Interviewer: How does a small protein grip a site made of exposed strand backbone, nonpolar patches and both kinds of charge? Our target is a MaoC family dehydratase N-terminal domain-containing protein from Chloroflexota.

Target sequence: MSKGAQDLILQQPGNELAVLELTVTPELNQQFLYAMEDFHPRYLETSGNEQPIVHPSLLLLMSIPSKSPSFHLPPGWAIIHAGDETEFIQPARVGTKLLISWKVAKVWEKRGKPYSEVDTRIVDENGVDILRRKVIITYTVYRDAQQEEGGH

Starting 65-residue minibinder: MIKEIEIGNITVYLYDPNKIKVEFNDDDDDFYYFFFHISHGKLTVHVLDRDGKMKIYIFDLDDDQ

Structure prediction before any mutation:
Amino acid sequence: MSKGAQDLILQQPGNELAVLELTVTPELNQQFLYAMEDFHPRYLETSGNEQPIVHPSLLLLMSIPSKSPSFHLPPGWAIIHAGDETEFIQPARVGTKLLISWKVAKVWEKRGKPYSEVDTRIVDENGVDILRRKVIITYTVYRDAQQEEGGH
Amino acid sequence: MIKEIEIGNITVYLYDPNKIKVEFNDDDDDFYYFFFHISHGKLTVHVLDRDGKMKIYIFDLDDDQ
């Protein structure tokens, strides 16, 4: 059930999206490496007792707000990635469970358009910080051809 | 070290320790899908605008070697 712009979950300061639990398997990491054509041994090979490193761009993909289990938008709405500040803190290891969390930190308007900053963290199952990110979003509504008398 | 790179409507700030900031300078009526990835010391930013045009920007992350 949609209530238009008033139900925008990313426009409510302090709102937290559901945490995503993710374990990157060797197969998933390797599939990503093939897509990226980046085969550095650090992503493929076990070194001593350490598993390979999860490709940092896979972490970027999986930490966008739409990856949260609770993410939703009204019909016909989409988010626009309007800015990003990303800090890589520690490498993530293949096979270690990661916890990805999102919290709306700030909201504002610019020329009548709503914006928000979504503070994003990846930590591993041992509490080690992997990544911190500030994702700036705004919105588009691509149902303009469907705006008829009576509206939504 | 901060390295500021402007191209089109994007500004990228590169901080030496592994911190990257991407800003878009044009927020009026344009529709942007963007994503970026890091590989082999390069940051690649993909921008798909409302007209279906894909632009790709590649930035070197190496600043001393």

Designer: It starts by pairing backbones: binder N18, I20 and V22 hydrogen-bond to target F88, T86 and D84. A second binder strand lies against target H81, L60 and M36, while an acidic loop meets target K110 and R111. All structures and effects here are computed, not measured. Each variant is compared with the template, the best design so far.

Interviewer: What's the binding verdict on N18Q/F31W/I38T?

Designer: Unfavorable: much weaker predicted binding. In the template, binder N18 and I38 touch target F88, and binder F31 rests on target I80 and T140. The variant cannot be placed reliably, so no single mutation can be blamed.

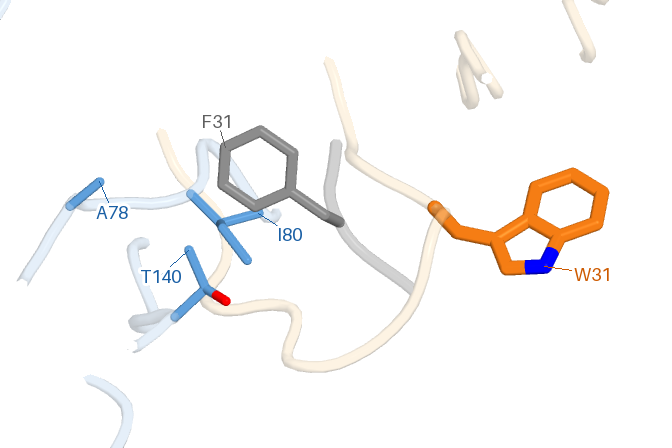
F31W, overlaid on the template's pose near target I80 and T140, with old side chains gray, new ones orange and target residues blue. Throughout, dashed lines are the polar contacts of just the one model drawn; the text counts only contacts that most of the models share.

Interviewer: If we introduce D29E, should we expect improvement?

Designer: No, expect no meaningful change. Either acid only grazes target K113, so the extra length seems to add nothing.

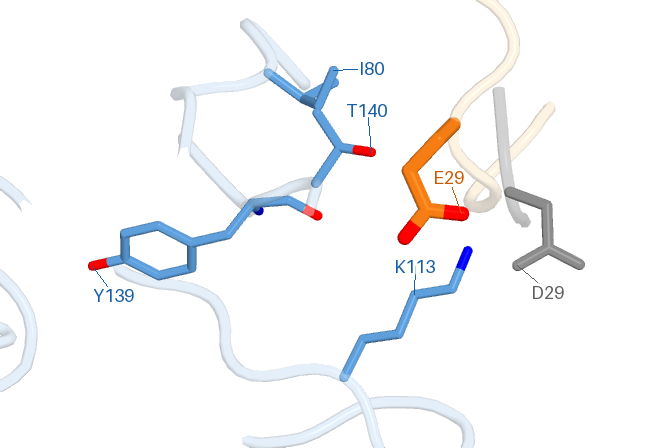
D29E near target K113, with the old binder overlaid on the new pose.

Interviewer: Is D28A/D29S an upgrade?

Designer: More of a predicted sidegrade. Binder position 28 trades a salt bridge with target R111 for a backbone hydrogen bond to target Y115, and S29 still just brushes target K113. Binder H40 gains a backbone bond to target D38. Those two acids appear dispensable here, and the starting design stays.

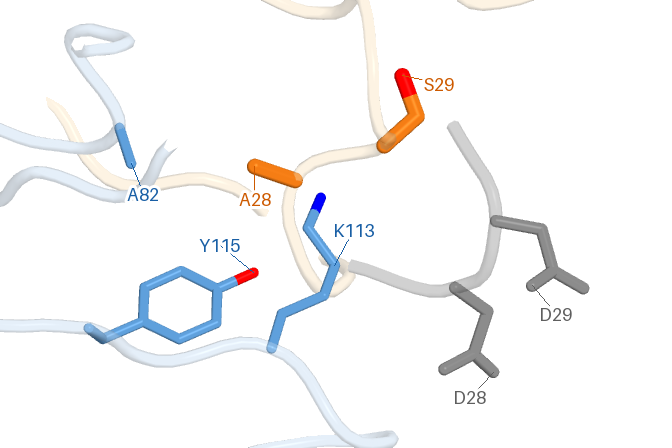
D28A/D29S near target K113 and Y115, with the old binder overlaid on the new pose.

Interviewer: What's the verdict on K19H/F31D?

Designer: Favorable: much stronger predicted binding, and this becomes the template. Binder position 19 still lies against target E85 and E87, with a hydrogen bond to E85 replacing the salt bridge. Position 31 leaves target I80 and T140 and forms a salt bridge with target K113. An acid plausibly suits that basic neighborhood, though this variant cannot divide the credit.

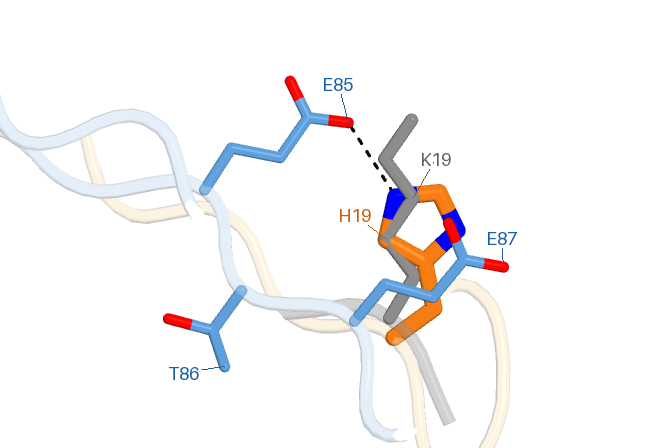
K19H beside target E85, T86 and E87.

Interviewer: Should we expect Y33F/F35T/S39E to help?

Designer: No, expect a decline. Binder position 33 leaves target I80, position 35 loses its faint touch on target H81, and position 39 swaps a hydrogen bond with target D38 for contact with target M36. Binder I38 gains contacts with target H55 and P56, apparently without compensating. Placing glutamate near D38 may also be costly.

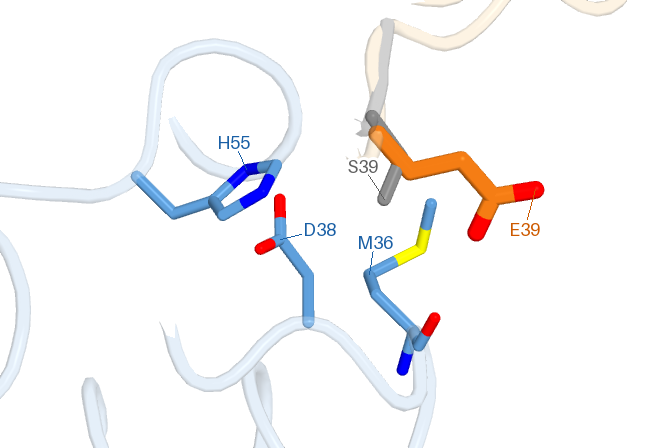
S39E near target M36, D38 and H55.

Interviewer: Is N18V/H40T an upgrade?

Designer: No, a large predicted downgrade. Binder V18 keeps the contacts with target F88. Binder T40 hydrogen-bonds to target D38 but loses histidine's bond to the backbone of target E37, and binder S39 loses its own bond to D38. That rearranged network could matter, although valine is not cleared.

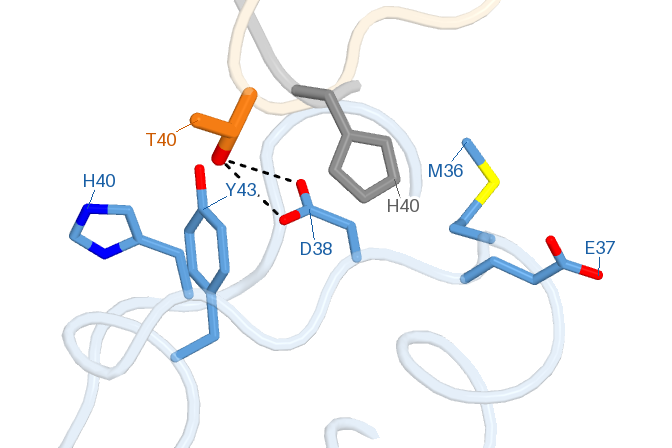
H40T near target E37, D38 and H40.

Interviewer: What's the verdict on F35L?

Designer: Unfavorable: much weaker predicted binding, with no dependable placement. Binder F35 only skims target H81, so the contacts don't explain it. The ring may support the binder's own structure.

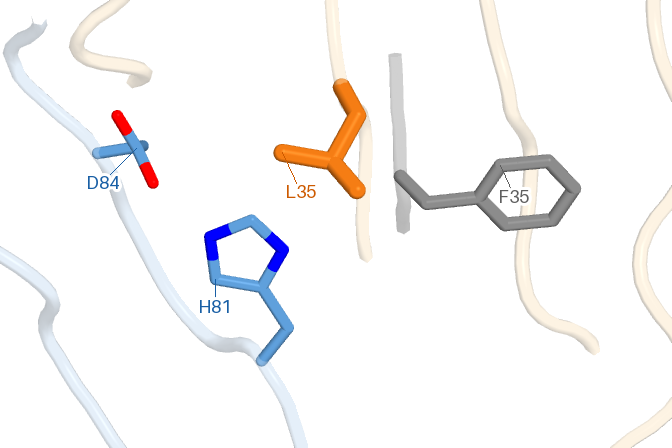
F35L near target H81 and D84, overlaid on the template's pose.

Interviewer: With V22D/N25Y, should we expect improvement?

Designer: No, expect a steep decline and an uncertain pose. Binder N25 has no lasting target contact, while V22 pairs with the backbone of target D84. Aspartate favors strands poorly and would bring like charges together, which makes it a suspect.

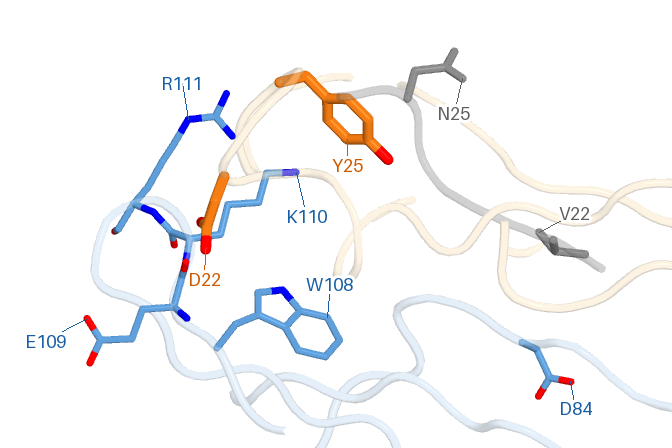
V22D/N25Y near target D84, K110 and R111, overlaid on the template's pose.

Interviewer: Is K21V/F24I/D30E an upgrade?

Designer: No, a large predicted downgrade, again without a trustworthy pose. In the template, binder K21 lies against target E85, F24 against target A82, and D30 lightly meets target K113, Y115 and T138. Any of the substitutions could be responsible.

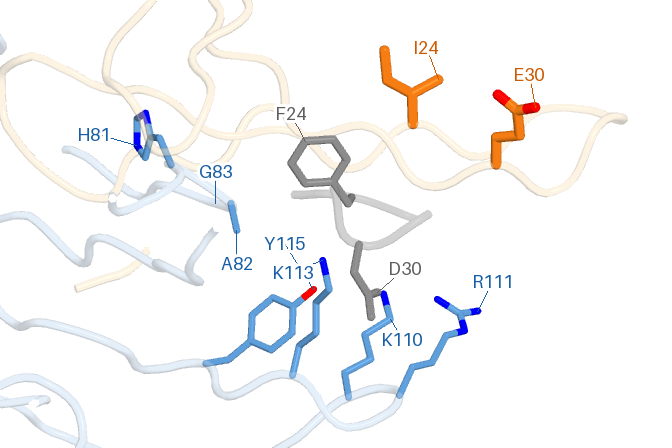
F24I/D30E near target A82, K113 and Y115, overlaid on the template's pose.

Interviewer: What's the verdict on D26L/F35A?

Designer: Unfavorable: weaker predicted binding. Binder position 26 exchanges a slight contact with target K110 for packing against target A82, while A35 still grazes target H81. Every replacement of F35 so far accompanies a decline, which fits a structural role for the ring.

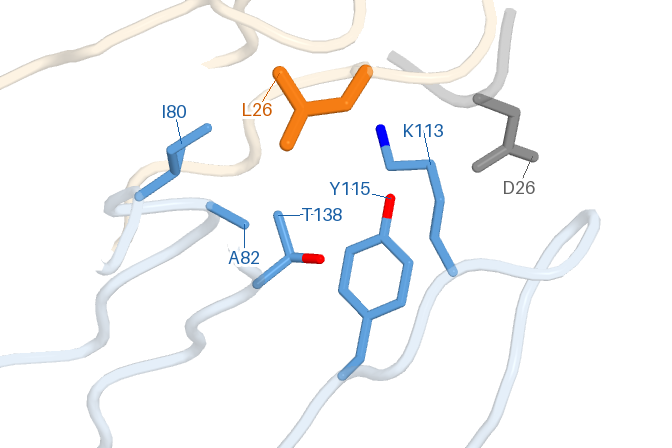
D26L near target A82, with the old binder overlaid on the new pose.

Interviewer: Should we expect K21L/F24Y to improve things?

Designer: No, expect a steep decline. Binder L21 still touches target E85, but without a complementary charge, and Y24 loses phenylalanine's contact with target A82. Both variants that change these positions fare badly, though neither separates them.

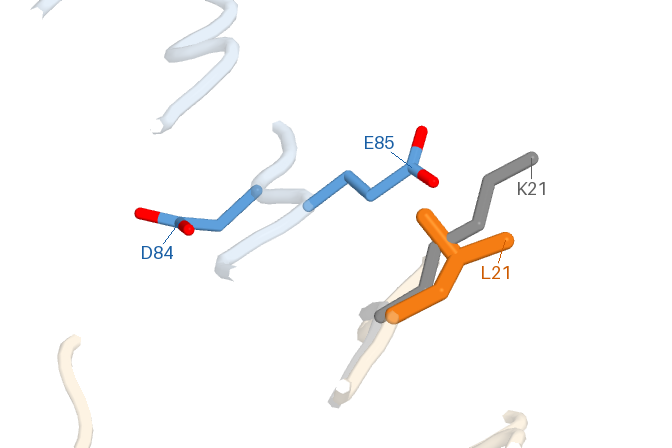
K21L beside target D84 and E85.

Interviewer: Is D30A/F34Q an upgrade?

Designer: No, a predicted downgrade. Binder F34 covers the target strand from H81 to D84 and makes a backbone hydrogen bond to H81, whereas glutamine hardly reaches H81. Binder A30 also loses aspartate's light contacts. Target A82 and G83 offer little side-chain bulk, so a broad ring probably fits well over them.

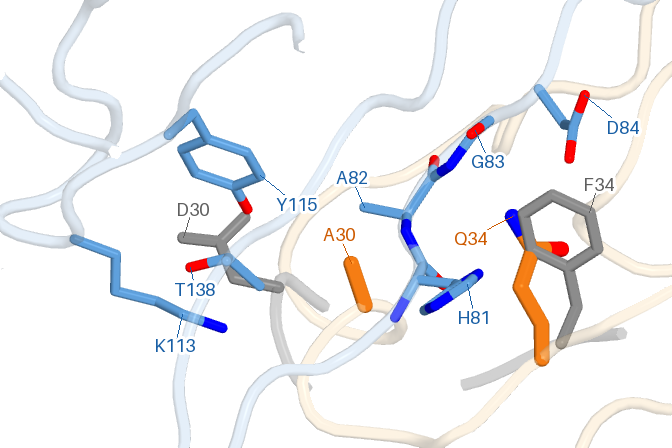
D30A/F34Q near target H81 through D84, K113 and Y115.

Interviewer: What's the verdict on V22I?

Designer: Favorable: stronger predicted binding, so it joins the template. The backbone bond to target D84 persists, and binder F36 gains contact with target H81. Isoleucine keeps valine's strand-friendly branching, and its extra bulk may settle neighboring side chains.

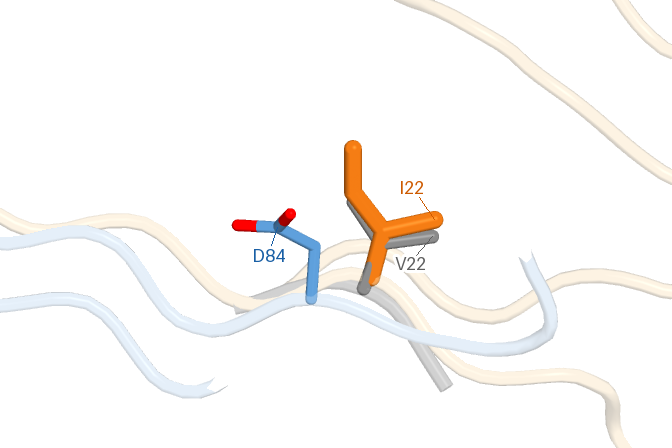
V22I beside target D84.

Interviewer: If we introduce H19K, should we expect improvement?

Designer: No, expect a decline. Lysine restores the salt bridge with target E85 in place of histidine's hydrogen bond, and both touch target E85 and E87. This isolates a preference for histidine at binder position 19. Perhaps an exposed salt bridge gains too little to pay for restraining a flexible lysine.

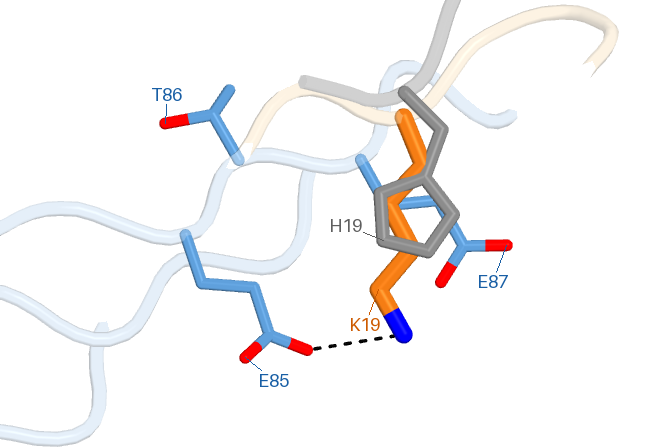
H19K beside target E85, T86 and E87.

Interviewer: Is Y33S/F36E/H37V an upgrade?

Designer: Yes, a predicted upgrade, and the new template. Binder S33 keeps contact with target I80 and adds a hydrogen bond to the backbone of target H81. Binder E36 gives up phenylalanine's packing against target L60, H81 and D84 and forms a salt bridge with target R133, despite sitting near the acidic D84. Binder V37 still touches target M36.

Backbone bonds from binder D27 to target R111 and binder F34 to target H81 drop out, though F34 and H81 remain paired backbone to backbone. The new polar contacts may outweigh the losses, but the credit belongs to the group.

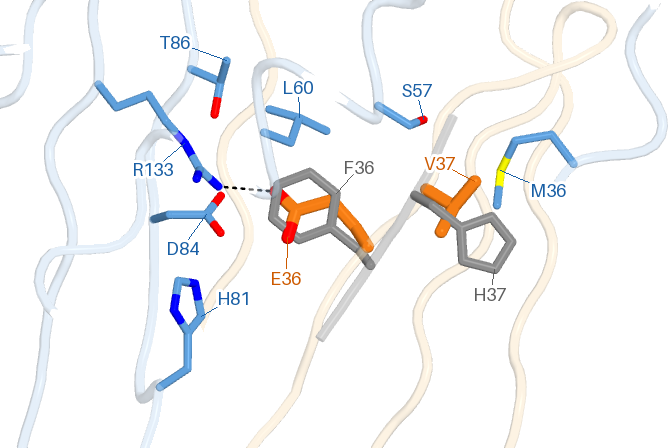
F36E/H37V near target M36, L60, D84 and R133.

Interviewer: What's the verdict on D30N/F34L/E36K?

Designer: Unfavorable: weaker predicted binding. In this template, binder D30 forms a salt bridge with target K110 and hydrogen bonds to target K113 and Y115; asparagine merely rests against K113. Binder L34 stays paired with target H81 but packs only against G83. Binder K36 trades target R133 for a salt bridge with target D84, a hydrogen bond to T86 and contact with L60. That looks reasonable, so the cost may lie at positions 30 and 34.

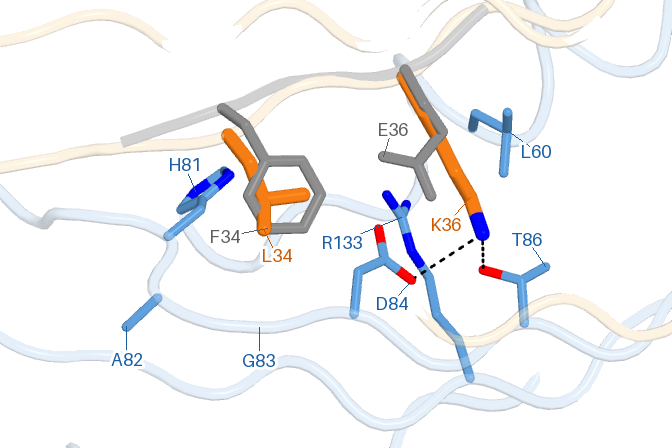
F34L/E36K near target H81, G83, D84 and R133.

Interviewer: Which design comes out best overall?

Designer: The one carrying K19H/V22I/F31D/Y33S/F36E/H37V. Its modelled interface is confident, and it is predicted to bind far better than the start.

Final sequence: MIKEIEIGNITVYLYDPNHIKIEFNDDDDDDYSFFEVISHGKLTVHVLDRDGKMKIYIFDLDDDQ

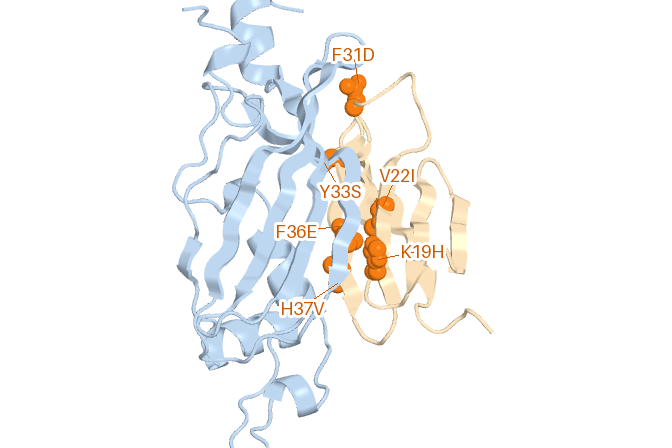
The final complex, with the target pale blue, the binder pale orange and side chains that differ from the start as orange spheres.

Interviewer: So what does this target want from a binder?

Designer: The predictions favor a strand paired with target F88, T86 and D84 through binder positions 18, 20 and 22, with histidine at 19 and isoleucine at 22. Those side-chain preferences come from single mutations, as does phenylalanine over leucine at 35.

From grouped mutations, they more tentatively favor phenylalanines at binder 24 and 34 over the target strand around A82, lysine at 21 beside target E85, and aspartates at 30 and 31 facing target K110 and K113. They also favor serine at 33 near target H81, glutamate at 36 toward target R133, nonpolar residues at 37 and 38 against target M36, L60 and F88, and binder S39 and H40 bonding to target D38 and E37.

They argue against shrinking the rings at 34 and 35, putting an acid at 22, or assuming that any added salt bridge will help.